Side-chain swaps in an antibody against a Paraburkholderia zinc finger protein

The surface covered by this antibody was a patch of loops and strands, with exposed aromatic side chains, a methionine and several polar groups. It belonged to a zinc finger CHC2-type domain-containing protein from Paraburkholderia.

The target sequence: MPSDIIAVVSQFVSLQQGLRAYWGRCPFHDERGMTHFSVNPATQRFYCFGCGRGGGVDDFLRYIEERGKQR

The starting antibody Fv: VH: EVKLLESGGGLVQPGGSQKLSCAASGFTFSNYYMSWVRQAPGKGLEWIGEIDLKGTTTNYTPSLKDKFIISRDNAKNTLYLQMSKVRSEDTALYYCARNDPDTSDYWGQGTTLTVSS VL: DIVMTQAAFSNPVTLGTSASISCRSSKSLVLIKGITRLYWYLQKPGQSPQLLIYQGSYRFSGVPDRFSSSGSGTDFTLRISRVEAEDVGVYYCAQGLEYPITFGGGTKLEIK

All structures and outcomes came from computed assessments of the interface, with nothing measured by experiment. Numbering ran sequentially along each chain, without an antibody scheme. We will call antibody residues heavy-chain or light-chain, and compare each mutant with the running best, initially the starting design.

1. The first mutant combined light-chain Leu31Pro, Gln55Lys and Ile101Tyr. The leucine had rested against target His36 and Phe49, the glutamine had grazed Arg20 and Trp23, and the isoleucine had met Met34. The combination was a large predicted loss for binding. No reliable pose emerged. Proline may have distorted CDR-L1, or tyrosine crowded the methionine, but the swaps could not be judged separately.

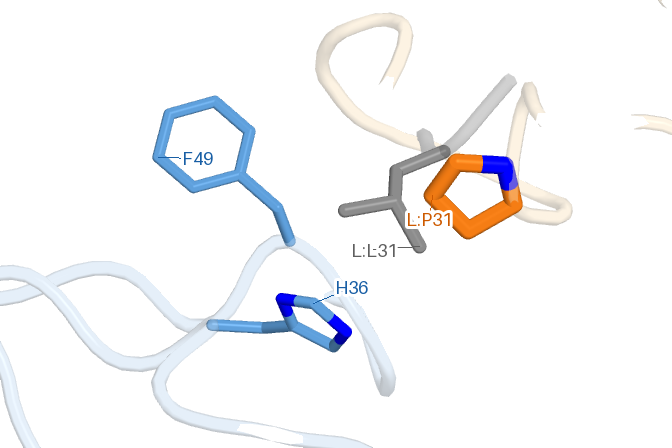
Light-chain Leu31Pro is laid onto the earlier pose, with the old side chain gray, the new one orange, and target His36 and Phe49 blue. These views use one predicted model apiece and draw its polar contacts as dashes; the description keeps to bonds found in a majority of the models.

2. Next came heavy-chain Tyr33Leu with light-chain Tyr58Phe and Tyr99Pro. The first tyrosine had hydrogen-bonded to the target's Ser14 backbone and touched Gln16 and Thr35; the others had contacted Arg20 and Met34, respectively. The model reported impaired binding. The complex could not be placed with confidence, so the loss of broad aromatic contacts was only a possible explanation.

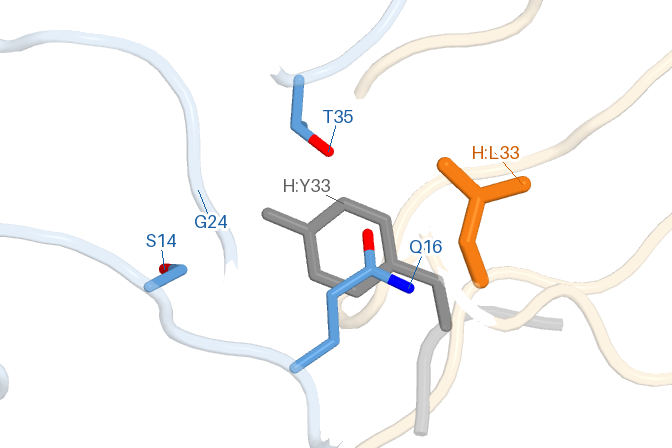
Heavy-chain Tyr33Leu appears with target Ser14, Gln16 and Thr35.

3. Heavy-chain Tyr33Trp and Asp52Tyr changed residues beside target Ser14, while light-chain Arg37Leu replaced a hydrogen-bond partner of target His36 and the Thr35 backbone. Predicted association was strongly disfavored relative to the running best. There was no dependable pose to inspect. Leucine could not supply arginine's side-chain hydrogen bonds, and the enlarged residues may have competed for space.

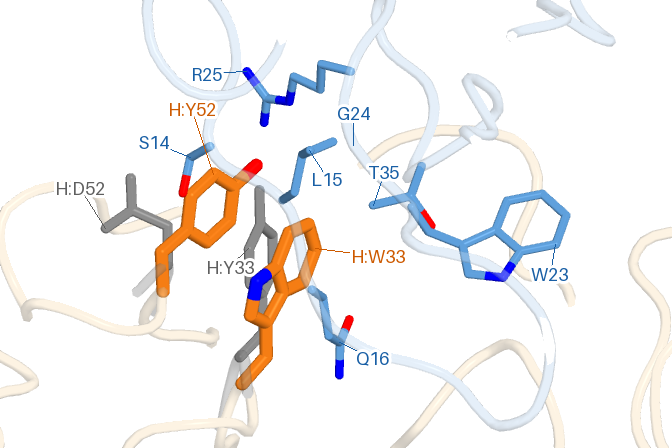
Heavy-chain Tyr33Trp and Asp52Tyr are shown with target Ser14, Gln16, Trp23 and Thr35.

4. This mutant paired light-chain Ile32His and Gly96Leu. The CDR-L1 isoleucine had covered target Tyr47, Phe49 and Cys51, whereas the CDR-L3 glycine had scarcely reached Met34 and His36. Predicted binding went up, and both swaps were carried forward. Histidine kept a backbone hydrogen bond with Phe49 and extended onto Gly50 and Gly52, while leucine settled against Met34. Heavy-chain Asp102 also gained a bond to the target's Leu19 backbone. Fuller coverage at either swapped site probably helped.

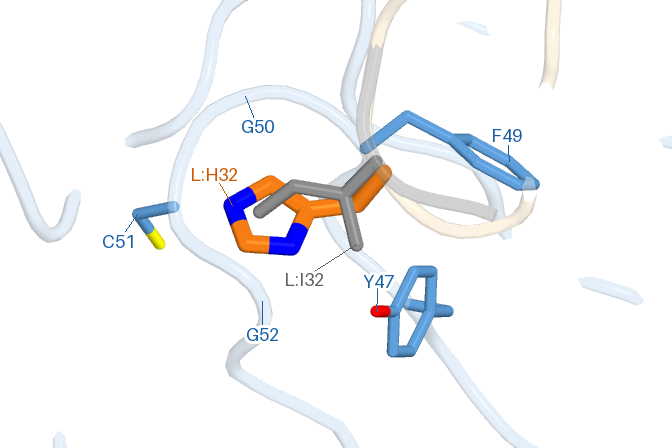
Light-chain Ile32His is drawn with target Tyr47, Phe49, Gly50, Cys51 and Gly52.

5. Heavy-chain Asp102Glu came with light-chain Ile35Leu and Ile101Leu. The CDR-H3 aspartate had bonded to target Trp23 and the Leu19 backbone; the isoleucines had touched Phe49 and Met34, respectively. With these swaps, modelled binding was stronger, and this became the running best. Glutamate lay along Gly18, Leu19 and Trp23, bonding to the Leu19 and Arg20 backbones. Light-chain Leu35 bridged target Trp23 and Phe49, and light-chain Leu101 kept the methionine contact. Glutamate's extra reach and the added aromatic contact were both plausible contributors.

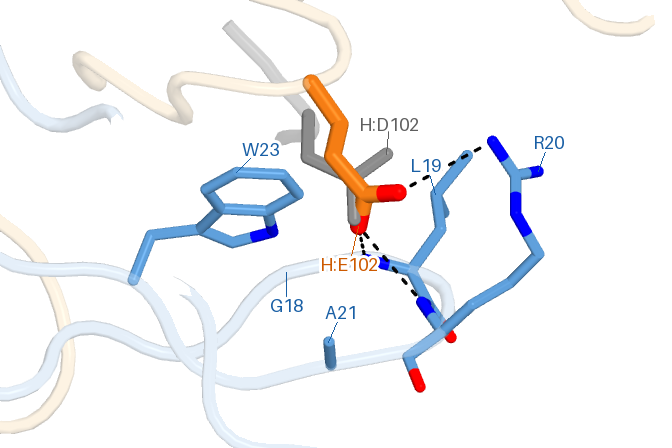
Heavy-chain Asp102Glu appears with target Gly18, Leu19, Arg20 and Trp23.

6. Heavy-chain Asp100Asn was joined by light-chain Lys33Ala and Leu97Val. The aspartate had skimmed target Gln16 through Leu19, the lysine had leaned on Tyr47 and Phe49, and the leucine's backbone had bonded to Met34 and His36. The set was computed to be roughly affinity-neutral and was not kept. Asparagine touched Gly18, alanine still met both rings, and valine preserved the bonds. Those bonds needed only the antibody's main chain, which may explain the tolerance there.

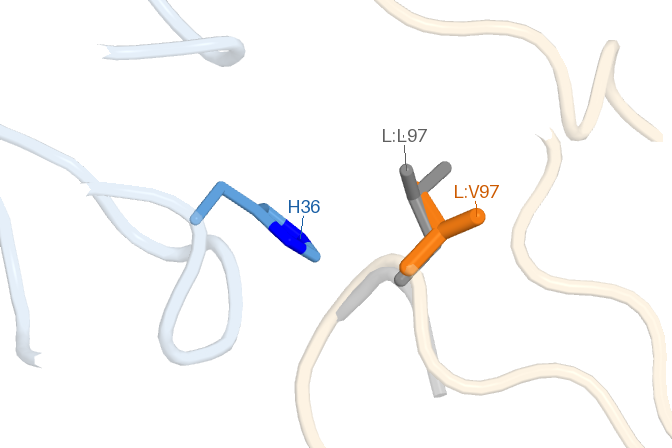
Light-chain Leu97Val is shown beside target His36.

7. In the next mutant, heavy-chain Thr103Ser accompanied light-chain Lys33Ser and Leu101Ile. On the target, the threonine had contacted Leu19, the lysine Tyr47 and Phe49, and the leucine Met34. These swaps were a large loss for predicted binding. Both serines kept their partners, the light-chain one adding a hydrogen bond to Tyr47, but isoleucine hardly reached Met34. Thinner nonpolar packing may have contributed, although the contacts did not explain so large a drop.

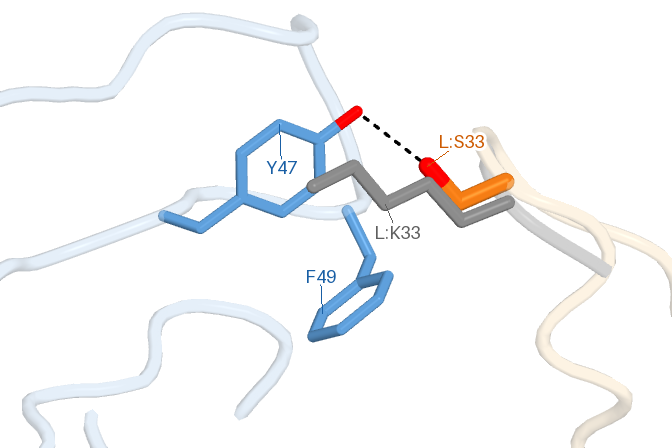
Light-chain Lys33Ser is drawn with target Tyr47 and Phe49.

8. Heavy-chain Glu102Asp shortened the residue bonded to the target's Leu19 and Arg20 backbones, while light-chain Lys33Phe replaced the lysine against Tyr47 and Phe49. The calculation indicated impaired binding. Phenylalanine met the same rings, but aspartate engaged only Trp23. This suggested that glutamate's length suited the target loop, though the accompanying swap could also have carried a cost.

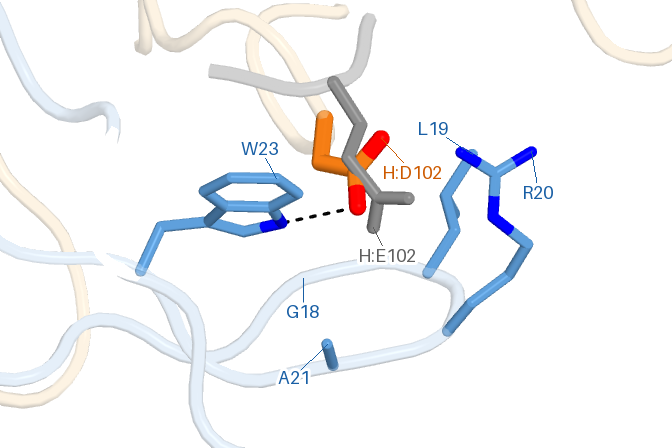
Heavy-chain Glu102Asp is shown with target Gly18, Leu19, Arg20 and Trp23.

9. Then came heavy-chain Asn99Ile and Asp100Asn with light-chain Glu98Lys. The old residues had made only glancing contacts, the CDR-H3 pair around target Gln16 and the glutamate along Arg32 through Met34. Predicted association was favored over the running best, and all three swaps were kept. Heavy-chain Asn100 and Tyr32 now hydrogen-bonded to target Gln17, although heavy-chain Glu102 lost its bond to target Leu19. Isoleucine made no lasting contact, and lysine stayed peripheral. The new bonds, or less negative charge to bury, may have accounted for the gain.

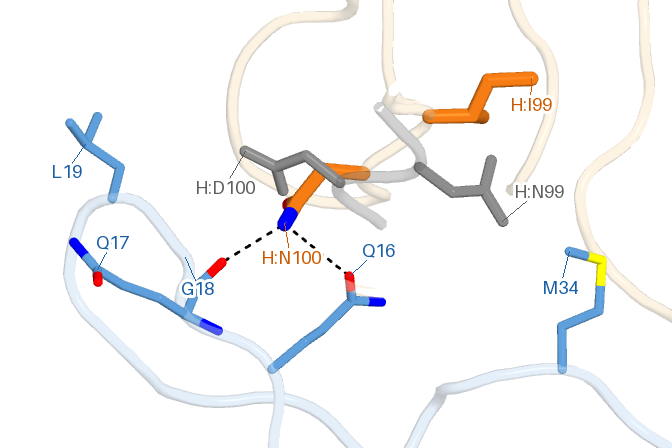
Heavy-chain Asp100Asn and Asn99Ile appear with target Gln16 through Leu19 and Met34.

10. Light-chain Lys33Pro, Arg37Met and Leu96Gly followed. On the target, the lysine had touched Tyr47 and Phe49, the arginine had bonded to Thr35 and His36, and the leucine had covered Met34. Computed binding went sharply down. Proline had no stable contact, and neighboring light-chain His32 lost its backbone bond to target Phe49. The new methionine merely brushed His36, while glycine exchanged Met34 packing for a backbone bond to His36. Several anchors had probably weakened together.

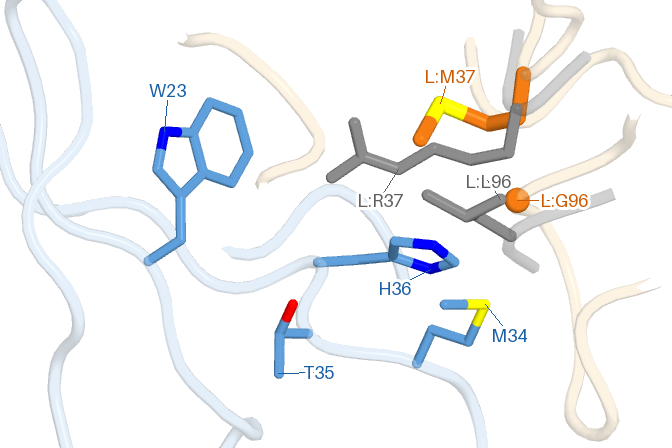
Light-chain Arg37Met and Leu96Gly are drawn with target Trp23, Met34, Thr35 and His36.

11. Heavy-chain Tyr33Trp and Leu53Pro were combined with light-chain His32Lys. The heavy-chain pair had covered target Ser14 through Gln16 and Thr35, and the histidine Tyr47 and Phe49 through Gly52. Binding was expected to be much weaker than for the running best. Tryptophan retained only Gln16, proline made little contact, and lysine lost Tyr47. Heavy-chain Asn31 and Tyr32 also lost their bonds to target Gln17, suggesting that the disturbance had spread along CDR-H1.

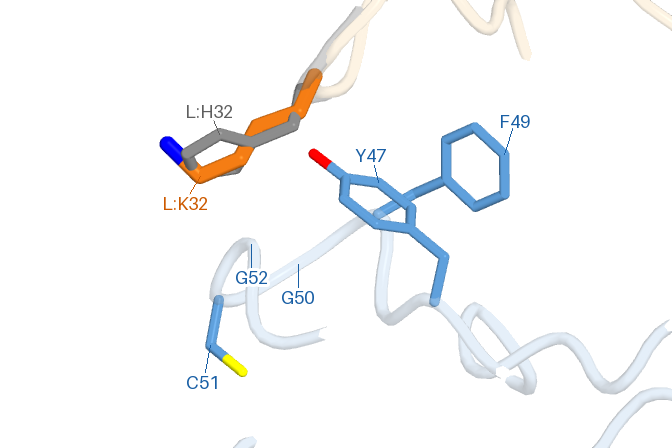
Light-chain His32Lys appears with target Tyr47 and Phe49 through Gly52.

12. This mutant carried light-chain Leu35Ile, Leu97Val and Tyr99Phe. The first leucine had spanned target Trp23 and Phe49, the second had bonded through its backbone to Met34 and His36, and the tyrosine had touched Arg25, Gly33 and Met34. The prediction marked the set as affinity-reducing. Valine kept the bonds and phenylalanine added backbone bonds to Arg32, but isoleucine no longer reached Trp23. That loss, along with a broken bond between heavy-chain Tyr32 and target Gln17, may have outweighed the additions.

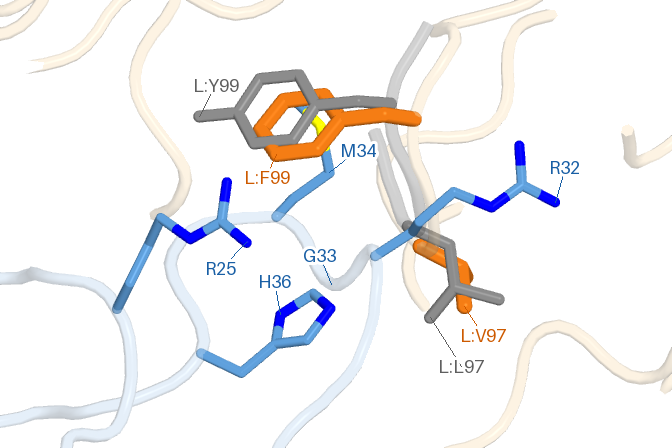
Light-chain Tyr99Phe and Leu97Val are shown with target Arg25, Arg32, Met34 and His36.

13. Light-chain Leu31Ile, His32Pro and Leu96Ser replaced residues lying, respectively, against target His36 and Phe49, the Tyr47 to Gly52 region, and Met34. The modelled result was a large loss for binding. Isoleucine gave up His36, and serine barely met Met34. Proline, which has no backbone amide hydrogen, lost the Phe49 bond and the contacts from Gly50 through Gly52. The light chain's grip had apparently loosened in both loops.

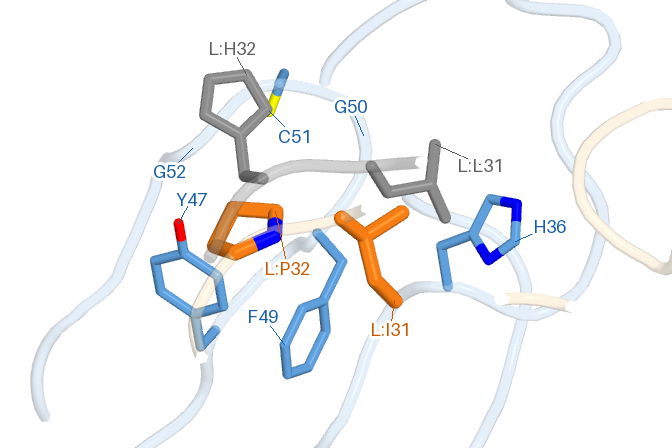
Light-chain His32Pro and Leu31Ile appear with target His36, Tyr47 and Phe49 through Gly52.

14. Heavy-chain Tyr33Arg and Thr57Gly came with light-chain Leu35Lys. The tyrosine had engaged target Ser14, Gln16 and Thr35, the threonine had grazed Arg25, and the leucine had met Trp23 and Phe49. The model returned impaired binding. Arginine lost Ser14, glycine had no steady partner, and heavy-chain Asn31 and Tyr32 lost their bonds to target Gln17. Lysine retained both rings. A poorer CDR-H1 fit seemed likely, though placing lysine's charge in the interface may also have mattered.

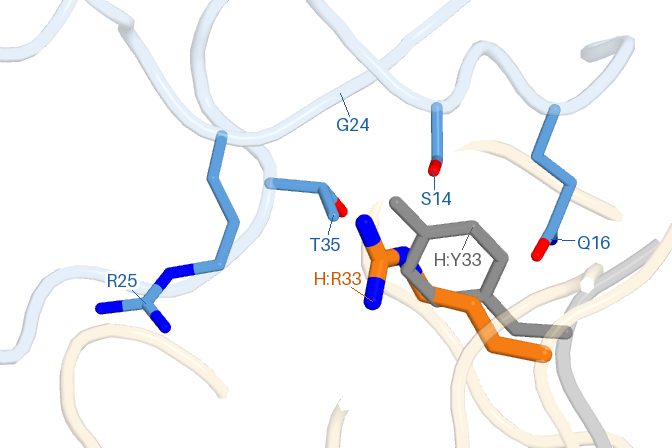
Heavy-chain Tyr33Arg is drawn with target Ser14, Gln16, Arg25 and Thr35.

15. Heavy-chain Thr57Asn accompanied light-chain Leu31Arg and Leu101Arg. The first leucine had nestled against target His36 and Phe49, while the threonine and second leucine had only brushed Arg25 and Met34, respectively. Computed association was heavily disfavored relative to the running best. No trustworthy pose was found. Long, charged side chains may have been hard to accommodate at these formerly nonpolar sites.

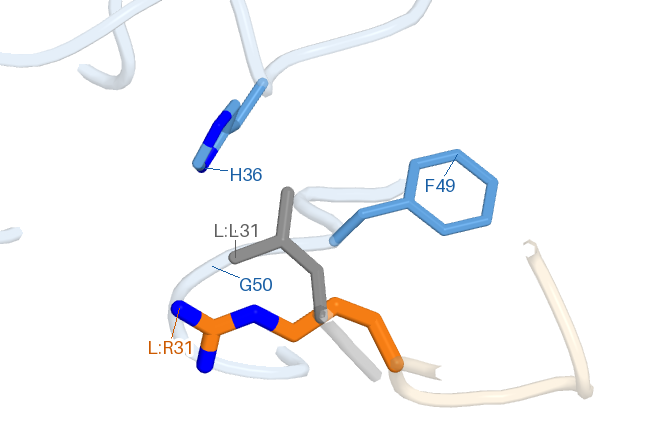
Light-chain Leu31Arg is shown with target His36, Phe49 and Gly50.

16. Heavy-chain Glu50Trp and light-chain Lys98Val replaced charged residues that had lightly touched target Met34, the lysine also skirting Arg32 and Gly33. The predicted call was that binding went down. Tryptophan reached Met34 and Thr35, and valine met Arg32, but light-chain Tyr99 lost target Arg25 and Gly33, and heavy-chain Tyr32 lost its bond to target Gln17. The new contacts may have come at the expense of better ones.

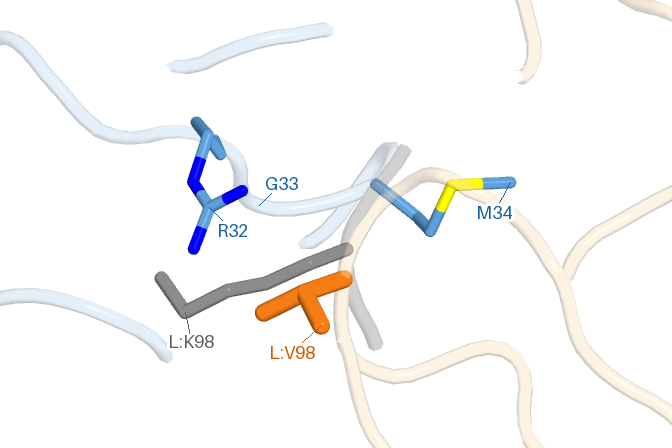
Light-chain Lys98Val appears with target Arg32, Gly33 and Met34.

17. Heavy-chain Glu102Ile was paired with light-chain Leu31Gln. The glutamate had lain along target Gly18 and Leu19 and hydrogen-bonded to Trp23; the leucine had contacted His36 and Phe49. With these swaps, predicted binding was far weaker than for the running best. The pose was too uncertain to interpret. Removing a hydrogen-bond acceptor at one site, or making the other polar, could have been responsible.

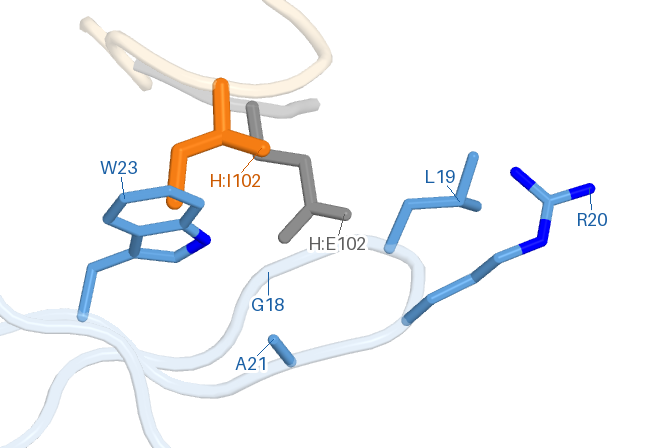
Heavy-chain Glu102Ile is laid onto the earlier pose beside target Gly18, Leu19, Arg20 and Trp23.

The best design overall was mutant 9, which had a confidently modelled interface and far better predicted binding than the start. It carried heavy-chain Asn99Ile, Asp100Asn and Asp102Glu, together with light-chain Ile32His, Ile35Leu, Gly96Leu, Glu98Lys and Ile101Leu.

Its sequence: VH: EVKLLESGGGLVQPGGSQKLSCAASGFTFSNYYMSWVRQAPGKGLEWIGEIDLKGTTTNYTPSLKDKFIISRDNAKNTLYLQMSKVRSEDTALYYCARINPETSDYWGQGTTLTVSS VL: DIVMTQAAFSNPVTLGTSASISCRSSKSLVLHKGLTRLYWYLQKPGQSPQLLIYQGSYRFSGVPDRFSSSGSGTDFTLRISRVEAEDVGVYYCAQLLKYPLTFGGGTKLEIK

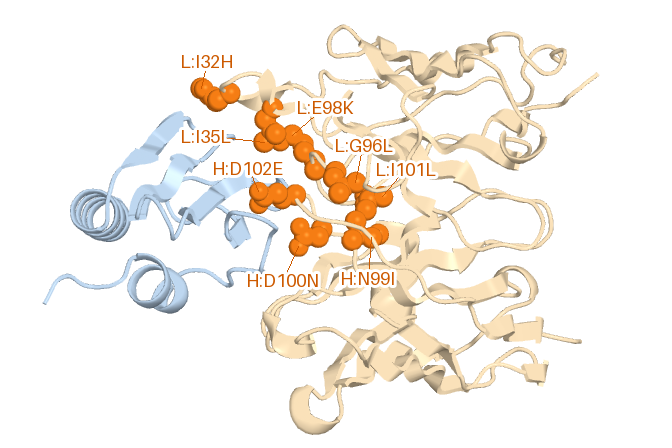
The whole final complex shows the target in pale blue and the antibody in pale orange, with side chains that differ from the start as orange spheres.

So what did this target want from a binder? Because swaps always came in groups, each preference remained an inference. On the light chain, the predictions favored nonpolar Leu31 and Leu35 against the target's aromatic rings, and His32 spread over the region around target Phe49 with its backbone bond intact. They favored light-chain Leu96 and Tyr99 around target Met34, with light-chain Arg37 and the Leu97 backbone supplying hydrogen bonds along target Met34 through His36. On the heavy chain, they favored Tyr33 at target Ser14, polar Asn31, Tyr32 and Asn100 around target Gln17, and the long acidic Glu102 beside target Leu19 and Trp23.

The predictions went against mutants that put proline into CDR-L1, made light-chain position 31 polar or charged, shrank light-chain Leu96, or replaced heavy-chain Tyr33 or light-chain Arg37. Extra contacts alone were not enough, and the favored designs extended their coverage while keeping the main anchors in place.